A surface that mixes charged side chains with aromatic and aliphatic ones poses a double problem. A binder must cover the nonpolar groups closely, yet any charge that it strips of water needs a new partner. The site studied here, on an arylsulfatase from Alphaproteobacteria, posed that problem to a 93-residue minibinder.

Target sequence: MPRIALVHATRLAIYPIEKAARRHWPEAEMISILDEALSIDRRASHDMPESLRARIVALATYAETTGAEGVLFTCSAFGGAIEEADRQSVLPIMKPNEAMFDAALACGDRVAMIYTFPPAAGGMEEEFRQAALAGGHNARLSSYFCEDALEAKQAGHHAEHDRLIARTAQQIEDADVIMLAQFSMADAAEEVRKHCAVPVLSSPDAAVTEMRRRVEAQARVVAC

Starting binder: MTPRKAAAFIYELFLEQGFNLGNLARARKEANEFIKNWADNDPKGKEFFANGSLTITDISEDDDGRIKVTFLLKRDGEEEEYSLYLDDDDDDR

Computed backbone of the complex, before any changes:
């Protein structure tokens, strides 16, 4: 039973990723590590200071000491530091959105993203652009705002939340793949897929699926 | 902007920005700074809040450990106060 460490900057991220784990890897033991100072310290500086980079690496190293076979960060503002931790470790150490972006880029060059939270859209678009460049992809990202989905979710109208996102997805004509931008949208993927011919991806689901693949691939290497 | 839309925005803002729920006064200050900056300096923020404002007036923890956010929503010269809880999304579907 593999142990996976989840590293969070906020308590609010814990439930969405645990839910994805139950869907895609119920055999794994997910343990959460929370450092609520991460986002505070990240906001204190435009550039990421070396001490914060070192702390990301230290958190990954600490996760390894728990017997974890992989580390998934659910906080996206630390990408370069998480990549450095991954390069220094024999374990897979992953960024929150990297699996979704990589899976989308594998589907084709016409990538659609549905978002429900406008302040985060630009950052997601920039992360995607960086992933495409790093992989040598000439992909085009088109972003679509689903205006009323967050309100429906906050009101407890989960079926309405999912239906609104699916309706937005149905209006997308020239996409090879659809990404659901926010962790809070992950539950909608099942409903959206009922109405779309292209793959529908979310970060929590993609991250767990890819972490499973990497950990299982590494176990085969060690066993040889 | 309706009070439900404002509450949903605040919840998602806390999820996306990761404000420290172990220091509620700091979380309130930082959340309000974000909201004001986005409303004042981003075209999407100006449109989202057009002719209104959203201000967090209190964040407190109740006896059960739930975090309650109280906010003032100003629109069209009217001010109304509302609240939400920052509970995990307990989706039992």
């Amino acid at each position: 039973m593999p142990r996976i460490a989840l590293v969070h900057a906020t308590r609010l991220a814990i439930y969405p990723i645990e839910k994805a784990a139950r869907r895609h890897w119920p055999e794994a033991e997910m343990i959460s590590i929370l450092d609520e100072a991460l986002s505070i310290d990240r906001r204190a500086s435009h550039d990421m200071p070396e001490s914060l980079r070192a702390r990301i690496v230290a958190l990954a190293t600490y996760a390894e000491t728990t017997g974890a076979e992989g580390v998934l960060f659910t906080c996206s503002a630390f990408g370069g530091a998480i990549e450095e931790a991954d390069r220094q470790s024999v374990l897979p150490i992953m960024k929150p959105n990297e699996a979704m972006f990589d899976a989308a880029l594998a589907c084709g060059d016409r990538v659609a993203m549905i978002y429900t939270f406008p302040p985060a859209a630009g950052g997601m678009e920039e992360e995607f652009r960086q992933a495409a460049l790093a992989g040598g992809h000439n992909a085009r990202l088109s972003s679509y705002f689903c205006e009323d989905a967050l309100e429906a979710k906050q009101a407890g109208h989960h079926a309405e939340h999912d239906r609104l996102i699916a309706r937005t997805a149905q209006q997308i004509e020239d996409a090879d793949v659809i990404m659901l931008a926010q962790f809070s949208m992950a539950d909608a993927a099942e409903e959206v897929r009922k109405h779309c011919a292209v793959p529908v991806l979310s970060s929590p689901d993609a991250a767990v699926t890819e972490m499973r693949r990497r950990v299982e691939a590494q176990a085969r290497v060690v066993a040889c | 902007m309706t009070p439900r839309k404002a509450a949903a925005f605040i919840y998602e803002l806390f999820l996306e920005q990761g404000f420290n729920l172990g220091n509620l006064a700091r979380a309130r200050k930082e959340a309000n700074e974000f909201i004001k900056n986005w409303a004042d300096n981003d075209p999407k923020g100006k449109e989202f809040f057009a002719n209104g404002s959203l201000t967090i007036t209190d964040i407190s923890e109740d006896d059960d450990g739930r975090i309650k956010v109280t906010f003032l929503l100003k629109r069209d010269g009217e001010e109304e106060e509302y609240s939400l809880y920052l509970d995990d999304d307990d989706d039992d579907r």

The binder's first helix supplied most of the starting interface, joined by the following loop, the second helix and an acidic C-terminal tail. All structures and effects on binding were computed predictions, not measurements.

## Step 1: N20S

The mutation N20S, in the loop after the first helix, was assessed, and the verdict was a predicted gain. Asparagine had rested against the target's E36 and I40. Serine kept the I40 contact, and the backbone of the binder's L21 acquired a hydrogen bond to the target's E36. The shorter side chain may have let the main chain approach that residue. This design became the running best.

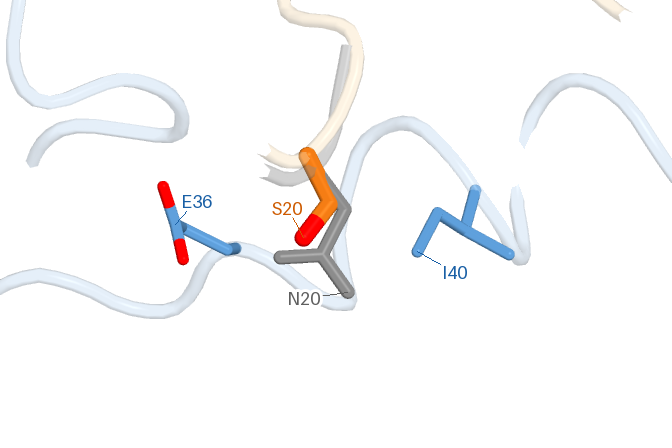
N20S beside the target's E36 and I40, with the old side chain gray, the new one orange and target residues blue. In every panel, a dashed line is a polar contact in that particular model; only those that persist from model to model count as bonds in the text.

## Step 2: F9Y and E12W

When it came to F9Y and E12W, both in the first helix, predicted binding became far worse. Tyrosine met the target's F117 and P119 as phenylalanine had. Tryptophan reached further across the target and hydrogen-bonded to its L150 backbone, but gave up glutamate's hydrogen bond to the target's S184. The binder's A8, L15 and L21 also lost contacts, suggesting that the added bulk disturbed the fit. Neither mutation could be blamed alone, and both were dropped.

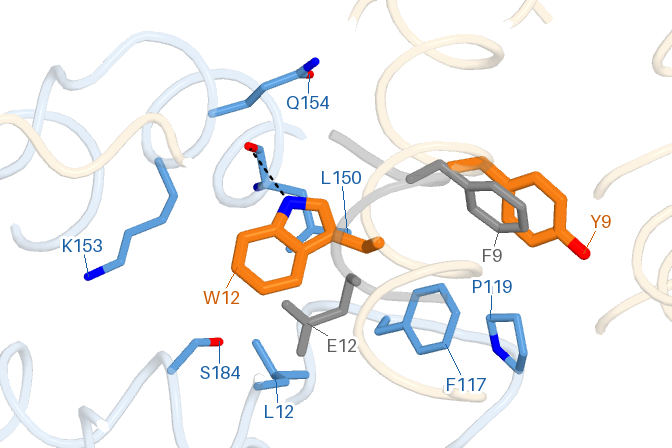
E12W and F9Y among target residues including F117, P119, L150 and S184.

## Step 3: F9M and D92N

Next came F9M in the first helix and D92N in the tail, which together greatly worsened predicted binding. Methionine still lay against the target's F117 and P119, and binder position 92 had no lasting contact either way. The backbone bond from the binder's L21 to the target's E36 disappeared. A flexible chain may have been a poor substitute for a flat ring, although F9M was not tested alone. The pair was discarded.

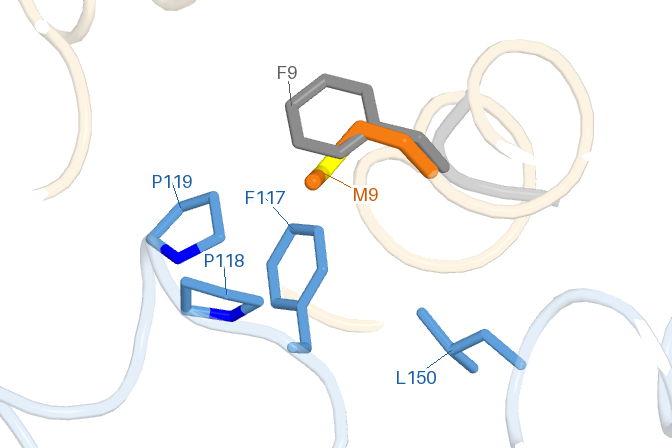
F9M with the target's F117, P118, P119 and L150.

## Step 4: W38F

It was W38F, in the second helix, that was evaluated, and the result was predicted to bind far more loosely than the running best. Both rings touched the target's P118 and P119. New contacts with the target's A121 and F145 appeared elsewhere, while the backbone bond to its E36 was lost. Proline rings associate well with electron-rich aromatic faces, so the broad indole plausibly covered them better. Tryptophan stayed.

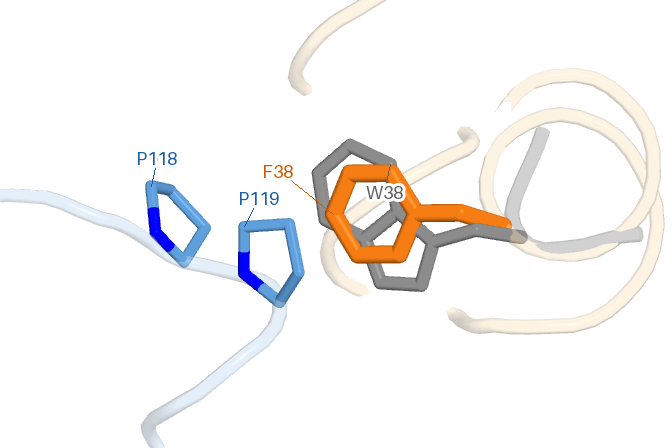
W38F beside the target's P118 and P119.

## Step 5: F48Y and D91Y

Carrying F48Y in the third helix and D91Y in the tail, the binder formed a stronger predicted interaction than the running best. Its F48 had made no lasting contact, whereas Y48 reached the target's P118. Its D91 had only grazed the target's G156 and H158, whereas Y91 settled against the target's K153 and S184. A tyrosine can bury surface while leaving its hydroxyl in water, which may have suited either position. Both mutations were carried forward, their separate contributions unknown.

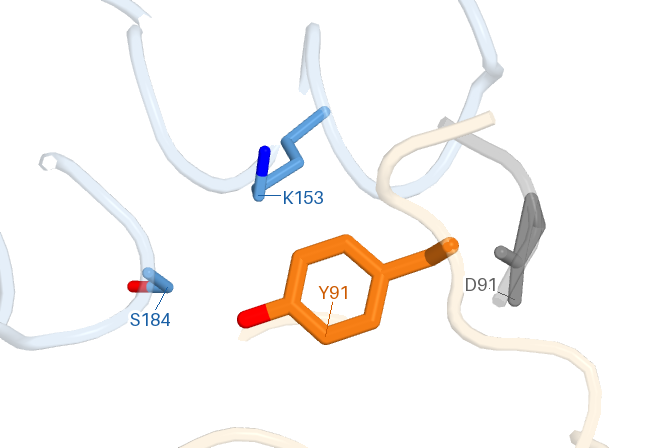
D91Y with the target's K153 and S184.

## Step 6: W38F on the new background

W38F was assessed again, and the verdict was a predicted loss, though a smaller one than before. Phenylalanine still met the target's P118 and P119, while the binder's K44 exchanged a hydrogen bond to the target's Y115 for contact with P118. The repeated loss supported a preference for the larger ring, and tryptophan was retained.

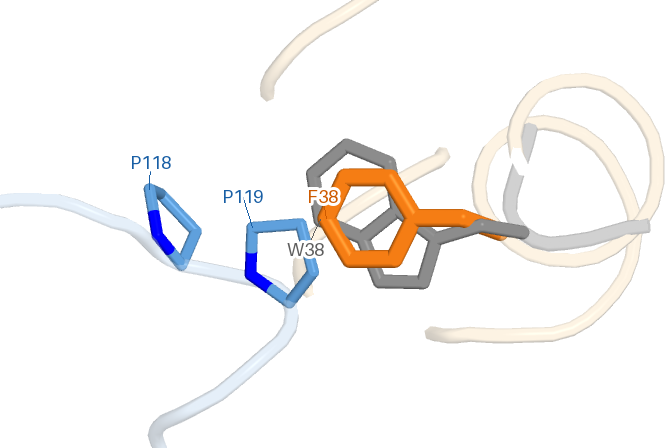
W38F and the target prolines P118 and P119.

## Step 7: Q17F and W38F

When it came to Q17F, at the end of the first helix, combined with W38F, modelled binding got worse. The binder's F17 added contacts with the target's F117, P119 and A120 and kept a backbone hydrogen bond to its R43. However, hydrogen bonds to the target's S39, E36 and Y115 were lost. Since W38F was already unfavorable alone, the effect of Q17F remained unclear, beyond its failure to rescue the design. Neither was kept.

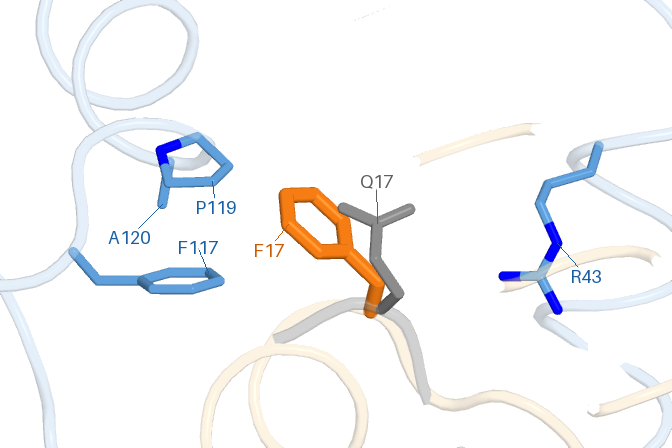
Q17F with the target's R43, F117, P119 and A120.

## Step 8: K5R and K44G

Next came K5R in the first helix and K44G in the third, which left predicted binding about the same. Arginine preserved lysine's salt bridges to the target's E147 and D148 and added another to its E151. Glycine removed the hydrogen bond to the target's Y115, and the binder's Y91 left the target's S184. These effects may have cancelled, or each may have been small, as is common for polar contacts competing with water. The running best stood.

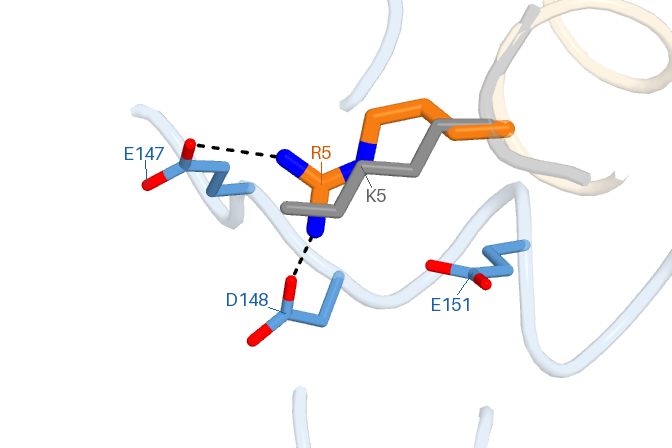
K5R with the target's E147, D148 and E151.

## Step 9: Y11F

It was Y11F, in the first helix, that was evaluated, and the resulting binder was computed to be looser than the running best. Tyrosine had only brushed the target's L12 and Q154, and phenylalanine brushed L12 alone. The hydroxyl apparently mattered, but such faint contacts did not explain why. Tyrosine stayed.

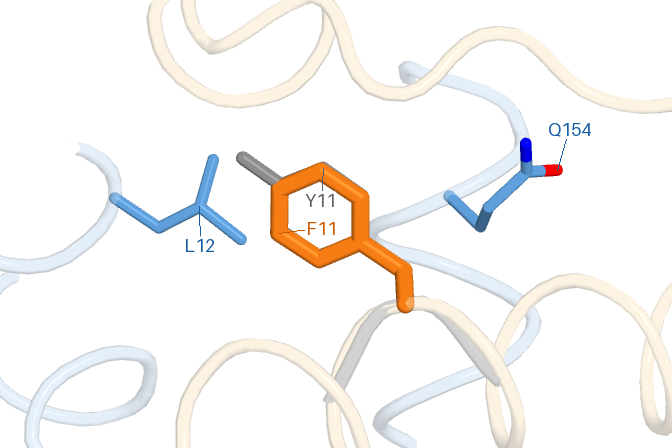
Y11F near the target's L12 and Q154.

## Step 10: K44D, D88A and D89Y

Carrying K44D in the third helix with D88A and D89Y in the tail, the binder formed a modelled interaction stronger than that of the running best. Neither tail aspartate had held a stable contact, but alanine and tyrosine both lay against the target's Y15. An aromatic surface generally accepts methyl groups and rings more readily than hydrated carboxylates, which offered a plausible but untested explanation. The gain came even though the hydrogen bond to the target's Y115 was lost, as was the contact from the binder's Y91 to the target's S184. All three mutations were carried forward.

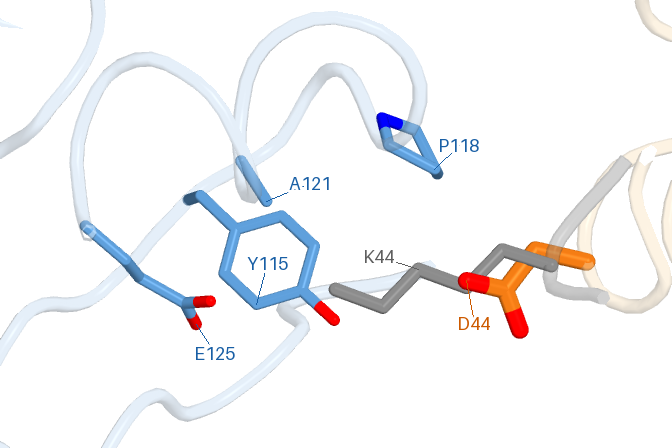
K44D with the target's Y115, P118, A121 and E125.

## Step 11: A8S, E12M and D92F

A8S and E12M in the first helix were assessed with D92F in the tail, and the verdict was a large predicted loss. Serine kept alanine's contacts with the target's L150 and Q154. Methionine remained against the target's F117 and L150 but lacked glutamate's hydrogen bond to S184. The binder's D92, unengaged earlier, had by now come to touch the target's Y15, with a backbone hydrogen bond to its K19 and a salt bridge to its K153. Phenylalanine merely skimmed Y15. Removing either carboxylate could have been costly, and the whole set was dropped.

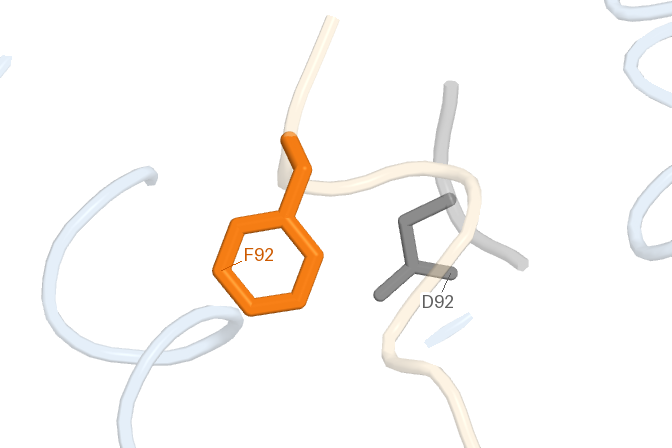
D92F, with the old binder laid onto the new pose and no target residue near enough to be drawn.

## Step 12: Q17D

When it came to Q17D, predicted binding became far worse. Glutamine had made backbone hydrogen bonds with the target's S39 and R43. Aspartate kept the former and replaced the latter with a salt bridge, while contacts shifted along the first helix and the binder's T2 lost its packing against the target's E151. Opposite charges were evidently not enough. Perhaps the new pair could not repay the lost hydrogen bond and the cost of dehydrating a short carboxylate side chain. Glutamine stayed.

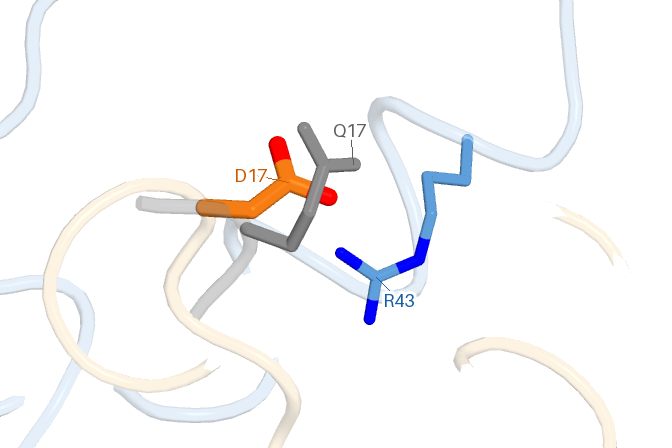
Q17D beside the target's R43.

## Step 13: L15M, Y89I and Y91W

Next came L15M in the first helix with Y89I and Y91W in the tail, which worsened computed binding. Methionine kept leucine's contacts with the target's L12 and A13, and isoleucine still touched the target's Y15. Tryptophan retained the target's K153 and Q154, added its L150 and S184, and made a backbone hydrogen bond with K153. The contacts thus became more extensive and did not account for the loss. None of the mutations was kept.

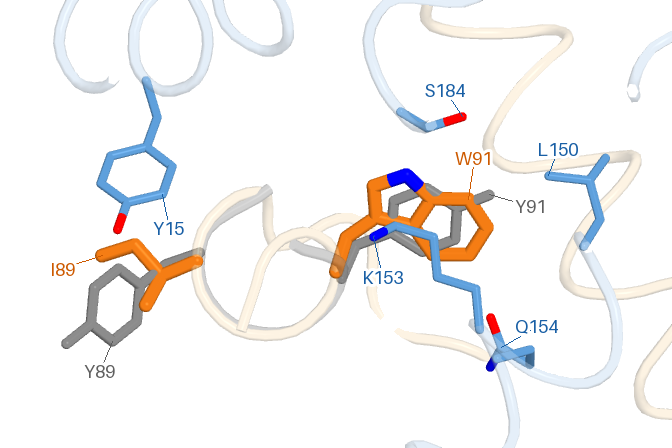
Y91W and Y89I with the target's Y15, L150, K153, Q154 and S184.

## Step 14: R4N and E16V

It was R4N with E16V, both in the first helix, that was evaluated, and the variant was expected to bind more loosely than the running best. Asparagine kept the target's E151 but no longer reached its A155, and valine kept the target's F117 but not its A120. The distant tail also lost contacts with the target's Y15 and K19. Shorter reach may have contributed, as may the weaker tendency of both new residues to form helices. The pair was dropped.

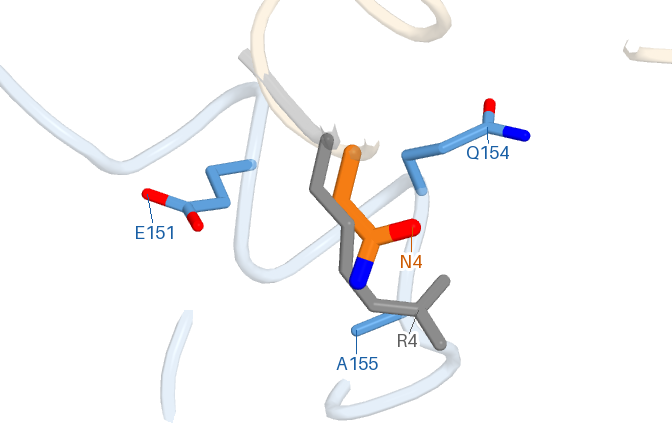
R4N with the target's E151, Q154 and A155.

## Step 15: F9I, Y11I and L13Y

Carrying F9I, Y11I and L13Y in its first helix, the binder formed a far weaker predicted interaction than the running best. Beforehand, its F9 had met the target's F117 and P119, its Y11 the target's L12, and its L13 the target's F117. The variant could not be placed reliably, so no new contacts could be read. Branched side chains replacing rings, and a ring replacing leucine, may have reshaped this face too much. The mutations were discarded.

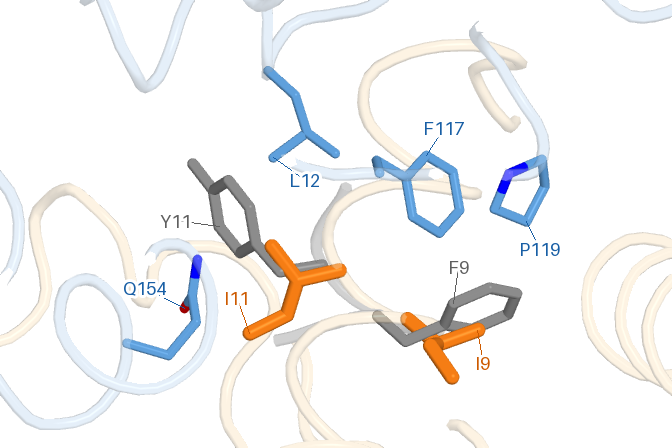
F9I and Y11I with the target's L12, F117, P119 and Q154.

## What the site favored

The best design overall came from step 10 and carried N20S, K44D, F48Y, D88A, D89Y and D91Y. It was predicted to bind far better than the start, and its interface was modelled with confidence.

Final binder: MTPRKAAAFIYELFLEQGFSLGNLARARKEANEFIKNWADNDPDGKEYFANGSLTITDISEDDDGRIKVTFLLKRDGEEEEYSLYLDAYDYDR

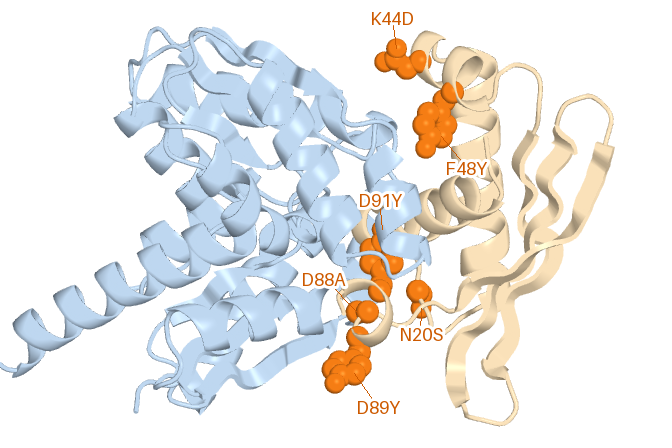
The final complex, with the target pale blue, the binder pale orange and side chains that differ from the start as orange spheres.

The predictions favored a nonpolar, largely aromatic cover for the target's F117, P118 and P119, supplied by the binder's F9, L13, F34, W38 and Y48. The case for tryptophan at 38 was the clearest, while replacements of F9 all fared badly but always in company. Single mutations also supported tyrosine at binder position 11, glutamine over aspartate at 17, and a small serine at 20, where the loop backbone met the target's E36.

Grouped mutations suggested keeping the binder's E12 for its hydrogen bond to the target's S184, and long side chains at binder positions 4 and 16. Either lysine or arginine appeared acceptable at position 5, opposite the target's acidic patch. In the tail, the predictions favored uncharged A88 and Y89 against the target's Y15, with Y91 and an acidic D92 beside the target's K153.

The changes to avoid, on this evidence, were shrinking the ring over the prolines, extensively reshaping the first helix, and trading its hydrogen bonds for bulk or charge. Added contacts alone were no assurance of better predicted binding.